Interviewer: The target is a GFA family protein from Alphaproteobacteria, and the binder is a nanobody.

Target sequence: MTQASKAREGQDHEGGCRCGQLRFRMTTPALFTAACHCRGCQRMSGGPYSLTVAVAADRFEVTEGETVIGGLHGADIAHFHCPHCLSWVFTRPTGMDFVNIRTPMLDDPSGFTPFLETCTKDRLEGVTTTAPHSYEAFPPMEEFGDLLATYAAGPGRTG

Starting nanobody: QVQLQESGGGLVQSGGSLRLSCAASRNILSLYLTGWYRQAPGNQRELVASIFVLGKRDYVDSVKGRFTISRDIAENTVYLQMNSLNPEDTAVYYCKGERTRKGETYEYWGKGTQVTVSS

Structure prediction before any mutation:
């Protein structure tokens, strides 16, 4: 008997920053999971890419602590950090109804491997992911529909 | 093939409210854009409100502040909450969905639901 992916079943998942003061809850199903190779994500994370679980905005809640906006931000995007340990915990793109949660900030990040990867033109040498969908930059806006529907259907392909 | 079915239309007095529903036969996430159009007699069909699959909303100026588009992904349903209705809002309201697959764009339309606002 195979367990269904927890990223796609309706379950609560908790997480928080490195120091524990900022806590959150997210509720699956996720919209998608991703790795972003852009130079900004590399610099903000200090790693080869950022890892993301995207959920609808009404499926995300800060449950303890405070946030501060950090990183490179402006009219289009806000990155939210713990003000004490400076962990980058989540990001809110302006005008959209979803939240990008840093996958490593989940208490149990297993099962949230990237479905898509973006900005592979900036990929560091020797770095790979298992994402089945790769983009040199970003998916065209109109392609997100099929990407999200494919992700929601699970490991089986829907065409 | 996606089938779209509207409901919630009817007769309402000026100043009243209605909520339209558009149920999709398949996962609405496959529709990168969904929205509401309306057509009054003698006029062309016009966009009222749309919502992008990642949640960005757009409205025609005449309904801003009065109408709200929303959705319930689990129920495969898109809504149009219409408040402060006036007789100029009288029209048949249509649900539209757009999908792009392998570079080709497909449009899906519901059959429409009549909204009539009496003075």
């Amino acid at each position: 008997m195979t367990q269904a992916s927890k990223a796609r079943e309706g379950q609560d998942h908790e997480g928080g920053c490195r120091c524990g003061q900022l806590r959150f809850r997210m509720t699956t199903p996720a919209l998608f999971t991703a790795a972003c190779h852009c130079r900004g994500c590399q610099r903000m994370s200090g790693g080869p890419y950022s890892l993301t679980v995207a959920v609808a905005a009404d499926r995300f809640e800060v449950t303890e602590g405070e946030t501060v906006i950090g990183g490179l931000h402006g009219a289009d995007i806000a990155h939210f950090h713990c003000p004490h340990c400076l962990s980058w915990v989540f990001t809110r793109p302006t005008g959209m109804d979803f939240v990008n949660i840093r996958t490593p900030m989940l208490d149990d990040p297993s099962g949230f491997t990237p479905f898509l990867e973006t900005c592979t033109k900036d990929r560091l040498e020797g770095v790979t992911t298992t994402a089945p969908h790769s983009y040199e930059a970003f998916p065209p806006m109109e392609e997100f529909g099929d990407l999200l529907a494919t992700y929601a259907a699970g490991p089986g392909r829907t065409g | 093939q996606v089938q779209l079915q509207e409901s919630g239309g009817g007769l309402v007095q000026s100043g009243g409210s209605l909520r339209l529903s558009c149920a999709a036969s398949r996962n609405i996430l496959s529709l990168y854009l969904t929205g509401w159009y309306r057509q009054a007699p003698g006029n062309q069909r016009e966009l009222v409100a749309s919502i992008f699959v990642l949640g960005k909303r757009d409205y025609v100026d005449s309904v801003k502040g009065r109408f709200t588009i929303s959705r319930d992904i689990a129920e495969n349903t898109v809504y149009l909450q219409m408040n402060s209705l006036n007789p100029e809002d009288t029209a048949v309201y249509y649900c539209k969905g757009e999908r792009t697959r392998k570079g080709e764009t497909y449009e899906y339309w519901g059959k429409g639901t009549q909204v009539t606002v009496s003075s």

What is the site like?

Designer: It spans helix, strand and loop residues, mixing hydrophobic and acidic side chains. Every structure and binding effect here is a computational judgment of a predicted interface, not a measurement. Numbering is sequential along each chain rather than by an antibody scheme.

Interviewer: The starting nanobody is our reference until something beats it. What about Ser30 to Asn, Lys56 to Trp and Arg101 to Asn together?

Designer: Ser30 in CDR1 and Arg101 in CDR3 only graze the target around Asp146, while Lys56 in CDR2 rests on target Met96. The design is predicted to diminish binding greatly. No reliable pose emerges, so the contacts cannot single out a swap.

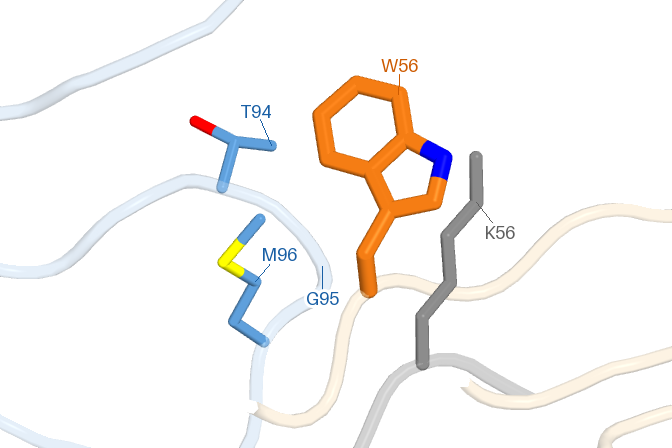
Lys56 to Trp, with the old side chain gray, the new one orange, and target Thr94, Gly95 and Met96 blue. These views use one predicted model apiece and draw its polar contacts as dashes; the text follows the consensus of the predictions, so the two can differ.

Interviewer: And Ser30 to His, Ile51 to Leu and Phe52 to Tyr?

Designer: Ser30 skims target Gly145, Asp146 and Ala149, Ile51 brushes target Asp97, and Phe52 lies against target Met141 and Phe144. This combination is predicted to boost binding and becomes the reference. His30 hydrogen-bonds to Asp146 and touches Ala149, while Leu51 and Tyr52 make no lasting contact. Histidine's longer reach may explain the gain, but its share is not isolated.

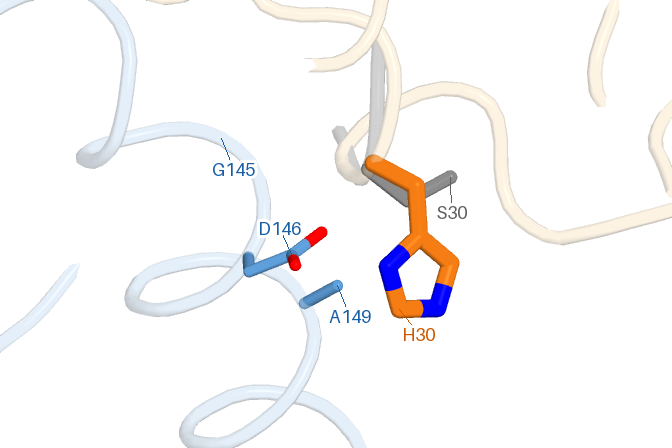
Ser30 to His, beside target Gly145, Asp146 and Ala149.

Interviewer: What does Thr100 to Arg do in CDR3?

Designer: Thr100 sits against target Glu142. The swap is predicted to diminish binding, so threonine stays. Arginine still touches Glu142, and binder Leu54 picks up target Met141, but no salt bridge appears. The long, flexible side chain may bring a cost without a compensating charge pair.

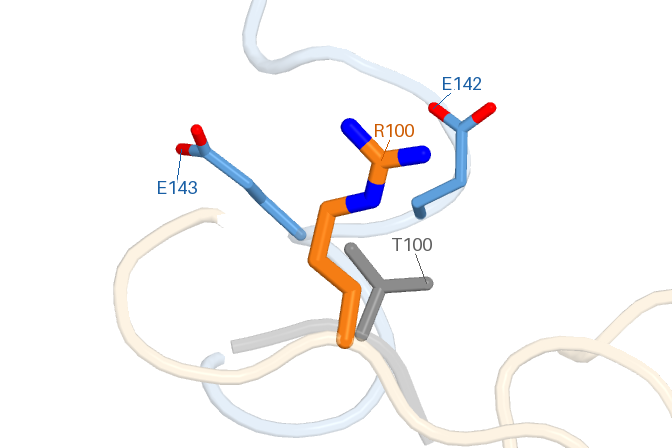
Thr100 to Arg, beside target Glu142 and Glu143.

Interviewer: How about His30 to Lys, Leu54 to Phe and Gly55 to Arg?

Designer: His30 bonds to target Asp146. In CDR2, Leu54 meets target Phe98 and Phe144, and Gly55 grazes target Asp97. Together the swaps are predicted to diminish binding sharply, and none is kept. The nanobody has no dependable placement, leaving the cause open.

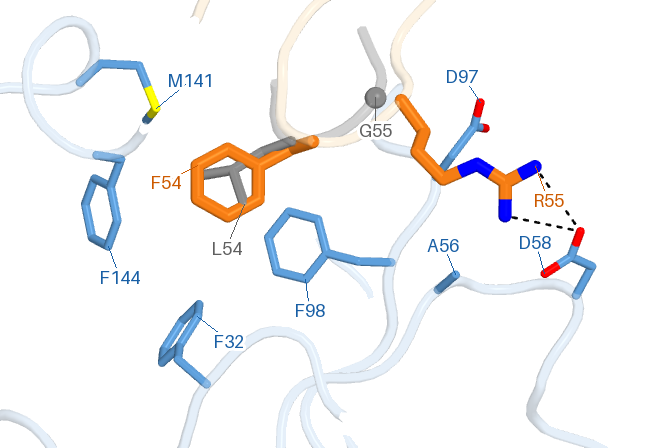
Leu54 to Phe and Gly55 to Arg, near target Asp97, Phe98 and Phe144.

Interviewer: And Leu54 to Ile alone?

Designer: Leucine lies against target Phe98 and Phe144. Isoleucine is predicted to leave binding about unchanged, and the reference keeps leucine. The new side chain holds Phe98 and trades Phe144 for target Met96 and Met141, apparently an even exchange of hydrophobic contacts.

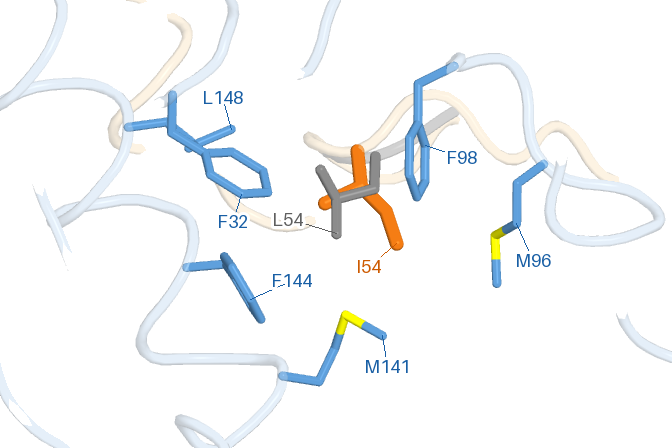
Leu54 to Ile, among target Met96, Phe98, Met141 and Phe144.

Interviewer: What happens with Leu29 to Tyr in CDR1?

Designer: Leu29 rests on the target's helical Leu148 and Ala149. Tyrosine is predicted to boost binding and joins the reference. It keeps both contacts and reaches target Leu31 and Ala152, so the ring probably covers more hydrophobic surface. Binder Tyr52 also settles against target Met96 and Met141, hydrogen-bonding to the latter's backbone.

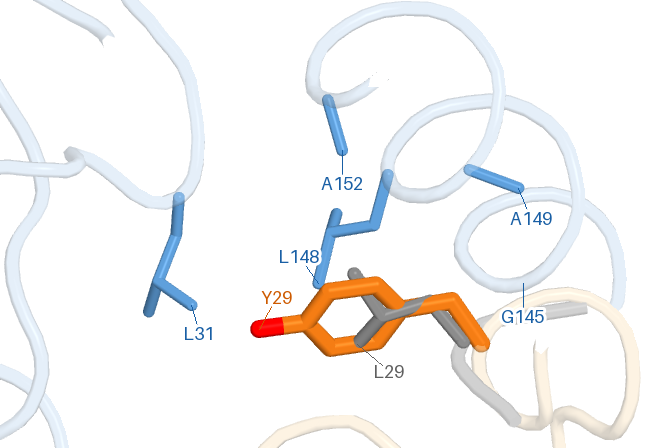
Leu29 to Tyr, beside target Leu31, Leu148, Ala149 and Ala152.

Interviewer: What about Gly55 to Asn?

Designer: Gly55 only brushes the target loop at Gly95 and Asp97. This swap is predicted to diminish binding greatly and is dropped. Asparagine touches Asp97 and hydrogen-bonds to its backbone, but binder Leu54 loses its own backbone bond there, and binder Tyr52 loses its bond to target Met141. The new interaction seems to come at its neighbours' expense.

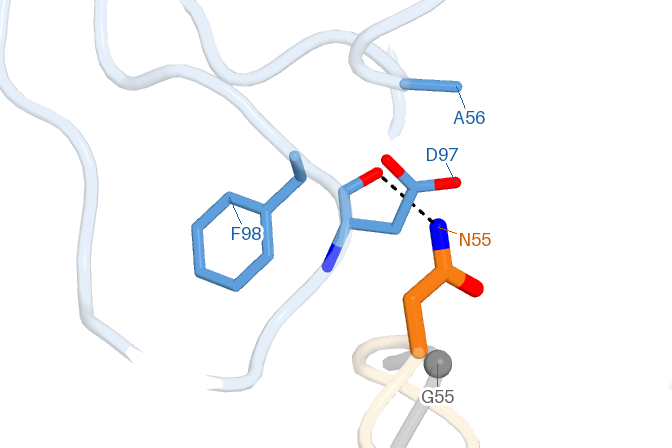
Gly55 to Asn, beside target Ala56, Asp97 and Phe98.

Interviewer: And Thr100 to Ile?

Designer: Replacing threonine, which contacts target Glu142, is predicted to diminish binding steeply here, so the reference stands. Isoleucine keeps that contact, but binder Tyr52 loses target Met96 and Met141. A small polar residue may suit the acidic neighbour better, though the local contacts do not explain the distant losses.

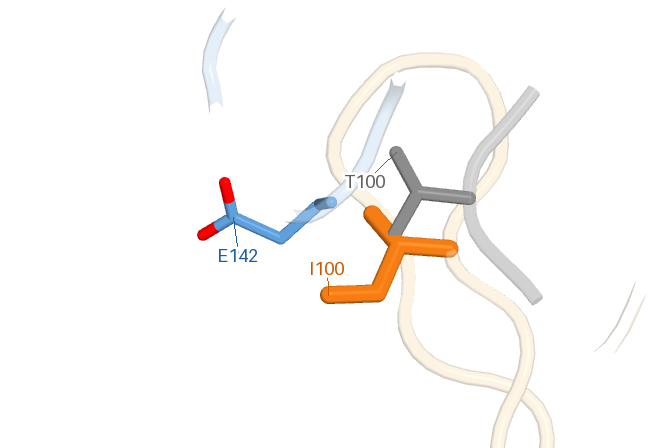
Thr100 to Ile, beside target Glu142.

Interviewer: How does Gly55 to Leu fare?

Designer: Glycine, again, hardly meets target Gly95 and Asp97. Leucine is predicted to boost binding and is carried forward. It lies against target Ala56 and Asp97 and takes over binder Leu54's backbone bond to Asp97. Leu54 gains target Phe32, and binder Val53 gains target Leu148. Unlike asparagine, this nonpolar side chain seems to seat the whole loop more snugly.

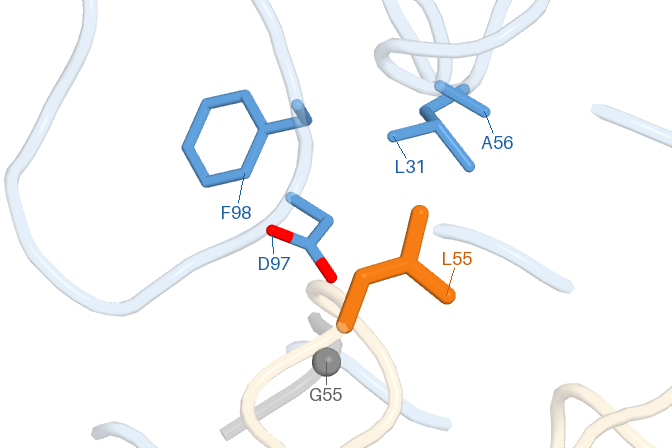
Gly55 to Leu, beside target Leu31, Ala56, Asp97 and Phe98.

Interviewer: What about returning Tyr52 to Phe?

Designer: Tyr52 touches target Met96 and Met141 and bonds to the Met141 backbone. The reversal is predicted to diminish binding greatly, so tyrosine stays. No trustworthy pose remains. Since only the hydroxyl is removed, its hydrogen bond probably matters in this reference.

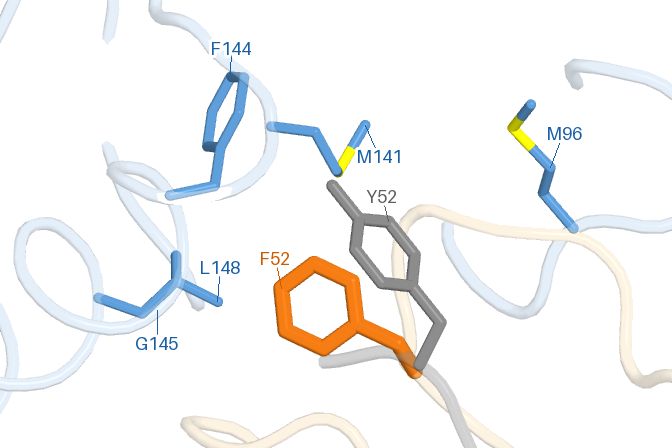
Tyr52 to Phe, near target Met96, Met141 and Phe144.

Interviewer: And Tyr32 to Asn, Leu55 to Arg and Thr100 to His?

Designer: Binder Tyr32 and Thr100 both lean on target Glu142, and Leu55 on target Ala56 and Asp97. The design is predicted to diminish binding severely and is set aside. Its pose is uncertain, and the loss cannot be divided among the swaps.

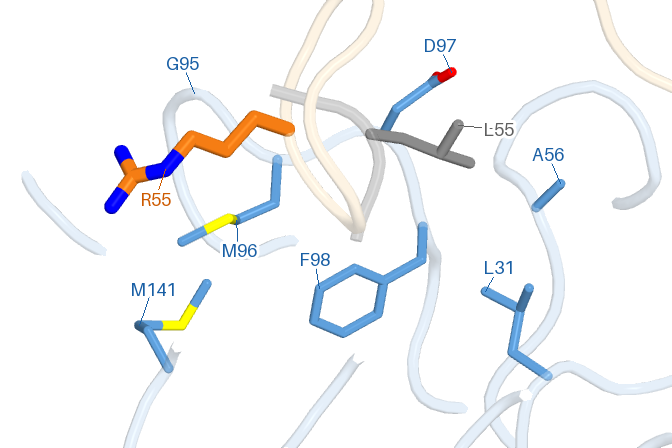
Leu55 to Arg, near target Ala56, Asp97 and Phe98.

Interviewer: What does Leu54 to Val do?

Designer: Leu54 now nestles among target Phe32, Phe98, Phe144 and Leu148. Shortening it is predicted to diminish binding sharply, so leucine remains. Valine touches only target Met141 and Phe144, while binder Tyr52 loses Met141 and binder Val53 loses Phe144. Valine is probably too short to fill this hydrophobic cluster.

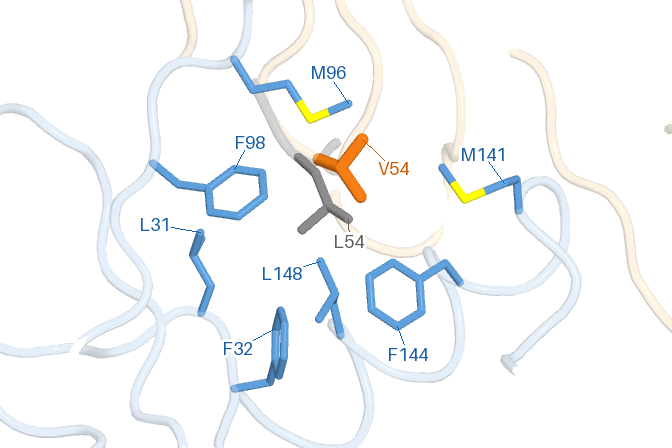
Leu54 to Val, among target Phe32, Phe98, Met141, Phe144 and Leu148.

Interviewer: And Arg99 to Asn in CDR3?

Designer: Arg99 forms a salt bridge with target Asp146. The swap is predicted to diminish binding greatly and is not kept. There is no reliable pose to inspect, but short, neutral asparagine cannot replace that charge pair, which is the likely reason.

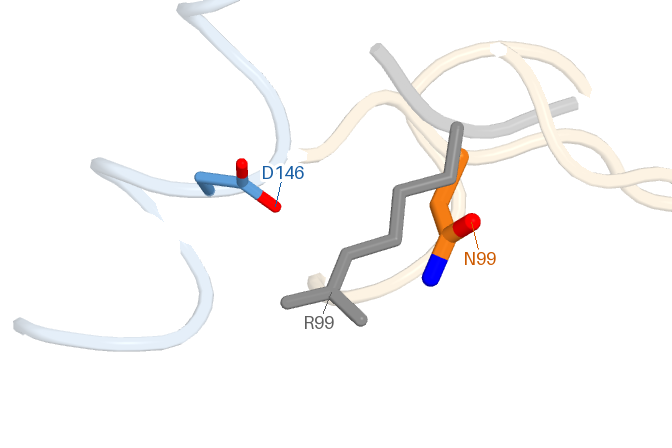
Arg99 to Asn, beside target Asp146.

Interviewer: How about His30 to Tyr, Arg57 to His and Thr100 to Tyr?

Designer: His30 hydrogen-bonds to target Asp146, Arg57 forms a salt bridge with target Asp97, and Thr100 touches target Glu142. This design is predicted to diminish binding heavily, leaving the reference in place. Tyr30 touches target Asp146 and Ala149 without the hydrogen bond, His57 scarcely reaches Asp97, and Tyr100 lies against target Glu142 and Glu143. The lost polar interactions may outweigh the added contact, though no swap is isolated.

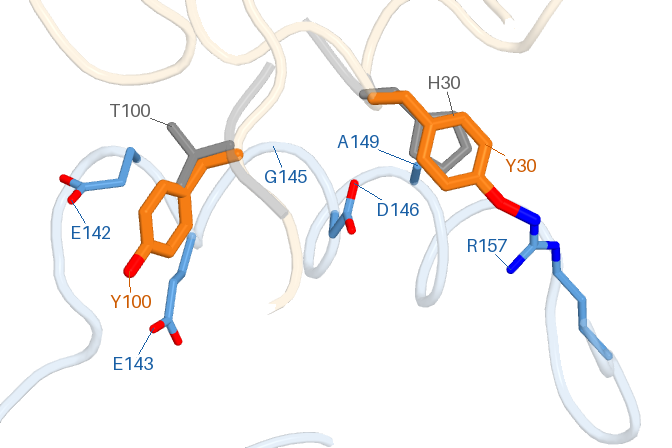
His30 to Tyr and Thr100 to Tyr, near target Glu142, Glu143, Asp146 and Ala149.

Interviewer: What happens with Leu54 to Tyr?

Designer: Leucine contacts target Phe32, Phe98, Phe144 and Leu148. Tyrosine is predicted to diminish binding greatly and is dropped. It lies on target Met96 and Met141 instead, and binder Tyr52 loses its hold on Met141. New CDR3 contacts with target Glu143 do not compensate. The ring is probably too bulky or polar for leucine's place.

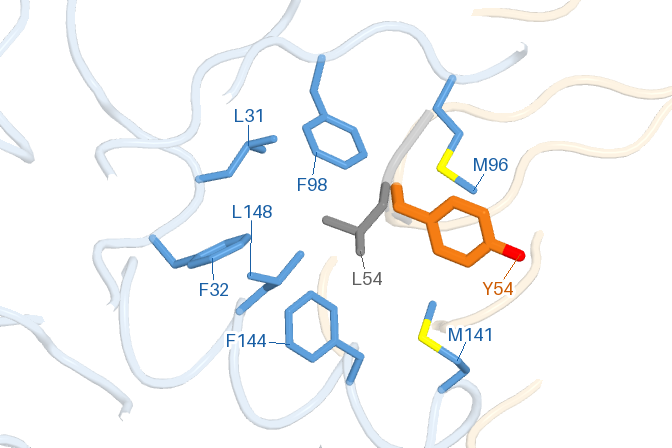
Leu54 to Tyr, among target Phe32, Met96, Phe98, Met141 and Phe144.

Interviewer: And Leu55 to Trp?

Designer: Leu55 fits against target Ala56 and Asp97. The swap is predicted to diminish binding steeply, so leucine stays. The nanobody cannot be placed with confidence, perhaps because the large indole has too little room.

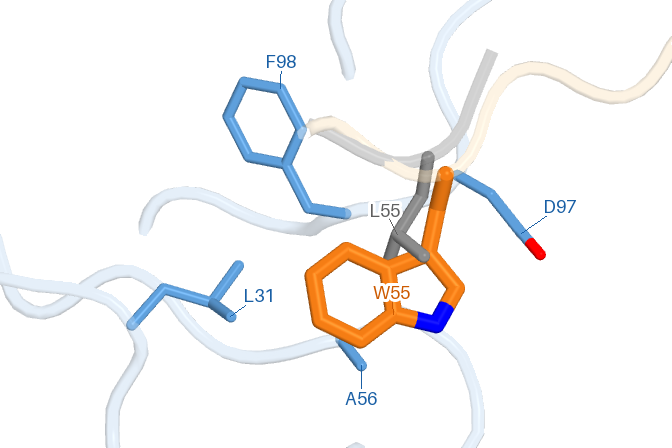
Leu55 to Trp, beside target Leu31, Ala56, Asp97 and Phe98.

Interviewer: What about Leu55 to Pro?

Designer: Besides touching target Ala56 and Asp97, leucine bonds backbone to backbone with Asp97. Proline is predicted to diminish binding sharply and is not adopted. A backbone bond to Asp97 persists, but proline touches target Phe98 in place of Ala56. That bond alone seems insufficient, and leucine's reach or backbone freedom may matter.

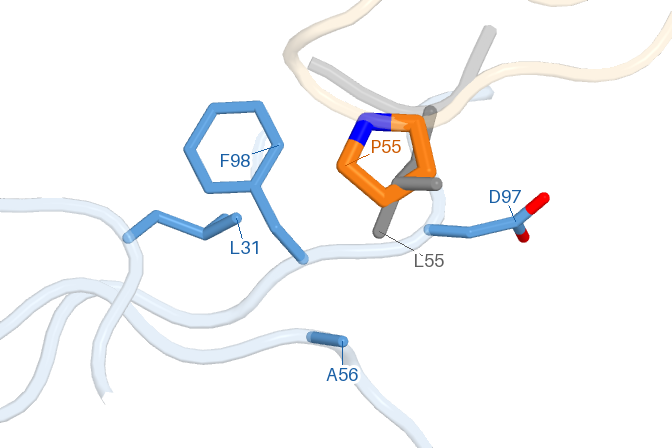
Leu55 to Pro, beside target Leu31, Ala56, Asp97 and Phe98.

Interviewer: And Tyr52 to Arg?

Designer: Tyr52 rests on target Met96 and Met141, bonding to the latter's backbone. Arginine is predicted to diminish binding greatly, so the reference holds. It finds no stable contact, binder Val53 loses target Phe144 and Gly145, and binder Leu55 loses target Ala56. A flexible, charged chain probably suits the methionines less than a hydroxyl-tipped ring does.

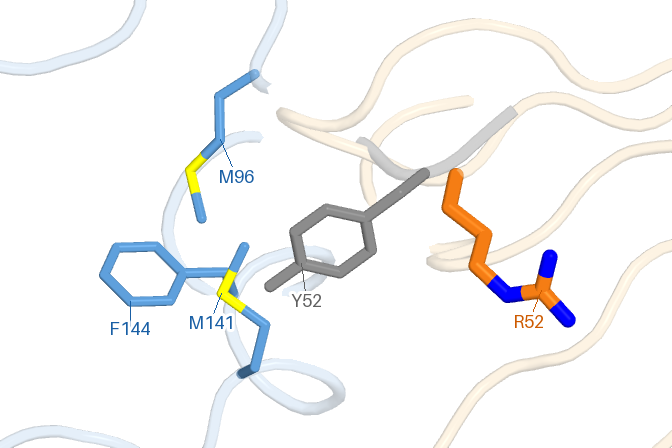
Tyr52 to Arg, near target Met96, Met141 and Phe144.

Interviewer: Which design is best overall?

Designer: The one carrying Leu29 to Tyr, Ser30 to His, Ile51 to Leu, Phe52 to Tyr and Gly55 to Leu. That set is predicted to boost binding greatly over the start, with a confidently modelled interface.

Its sequence: QVQLQESGGGLVQSGGSLRLSCAASRNIYHLYLTGWYRQAPGNQRELVASLYVLLKRDYVDSVKGRFTISRDIAENTVYLQMNSLNPEDTAVYYCKGERTRKGETYEYWGKGTQVTVSS

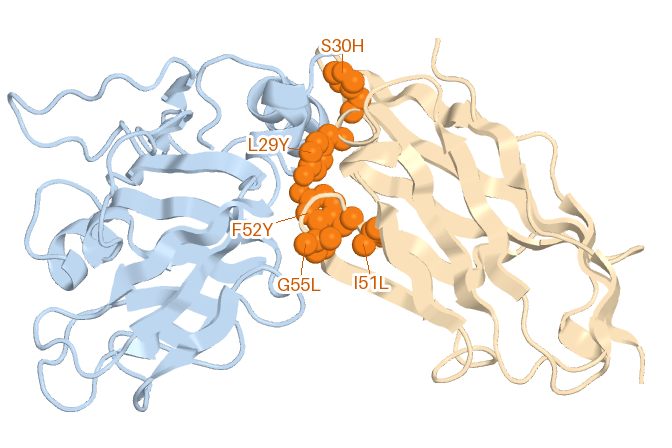
The whole final complex, with the target pale blue, the binder pale orange and side chains that differ from the start as orange spheres.

Interviewer: So what does this target want from a binder?

Designer: The predictions favor a closely fitted, hydrophobic CDR2. That means tyrosine at 52, bonding to the target's Met141 backbone, with Val53 against the helix. Position 54 suits a leucine-sized aliphatic chain among the target's phenylalanines, and 55 suits leucine against target Ala56 and Asp97. In CDR1, tyrosine at 29 extends the contact to target Leu31 and Ala152.

Around that core, they favor polar partners for the target's acids: Arg99 for Asp146 and Thr100 beside Glu142. Binder His30, Tyr32 and Arg57 also meet acidic residues, though their individual contributions are not isolated. The predictions argue against phenylalanine or arginine at 52, valine or tyrosine at 54, asparagine, tryptophan or proline at 55, asparagine at 99, and arginine or isoleucine at 100.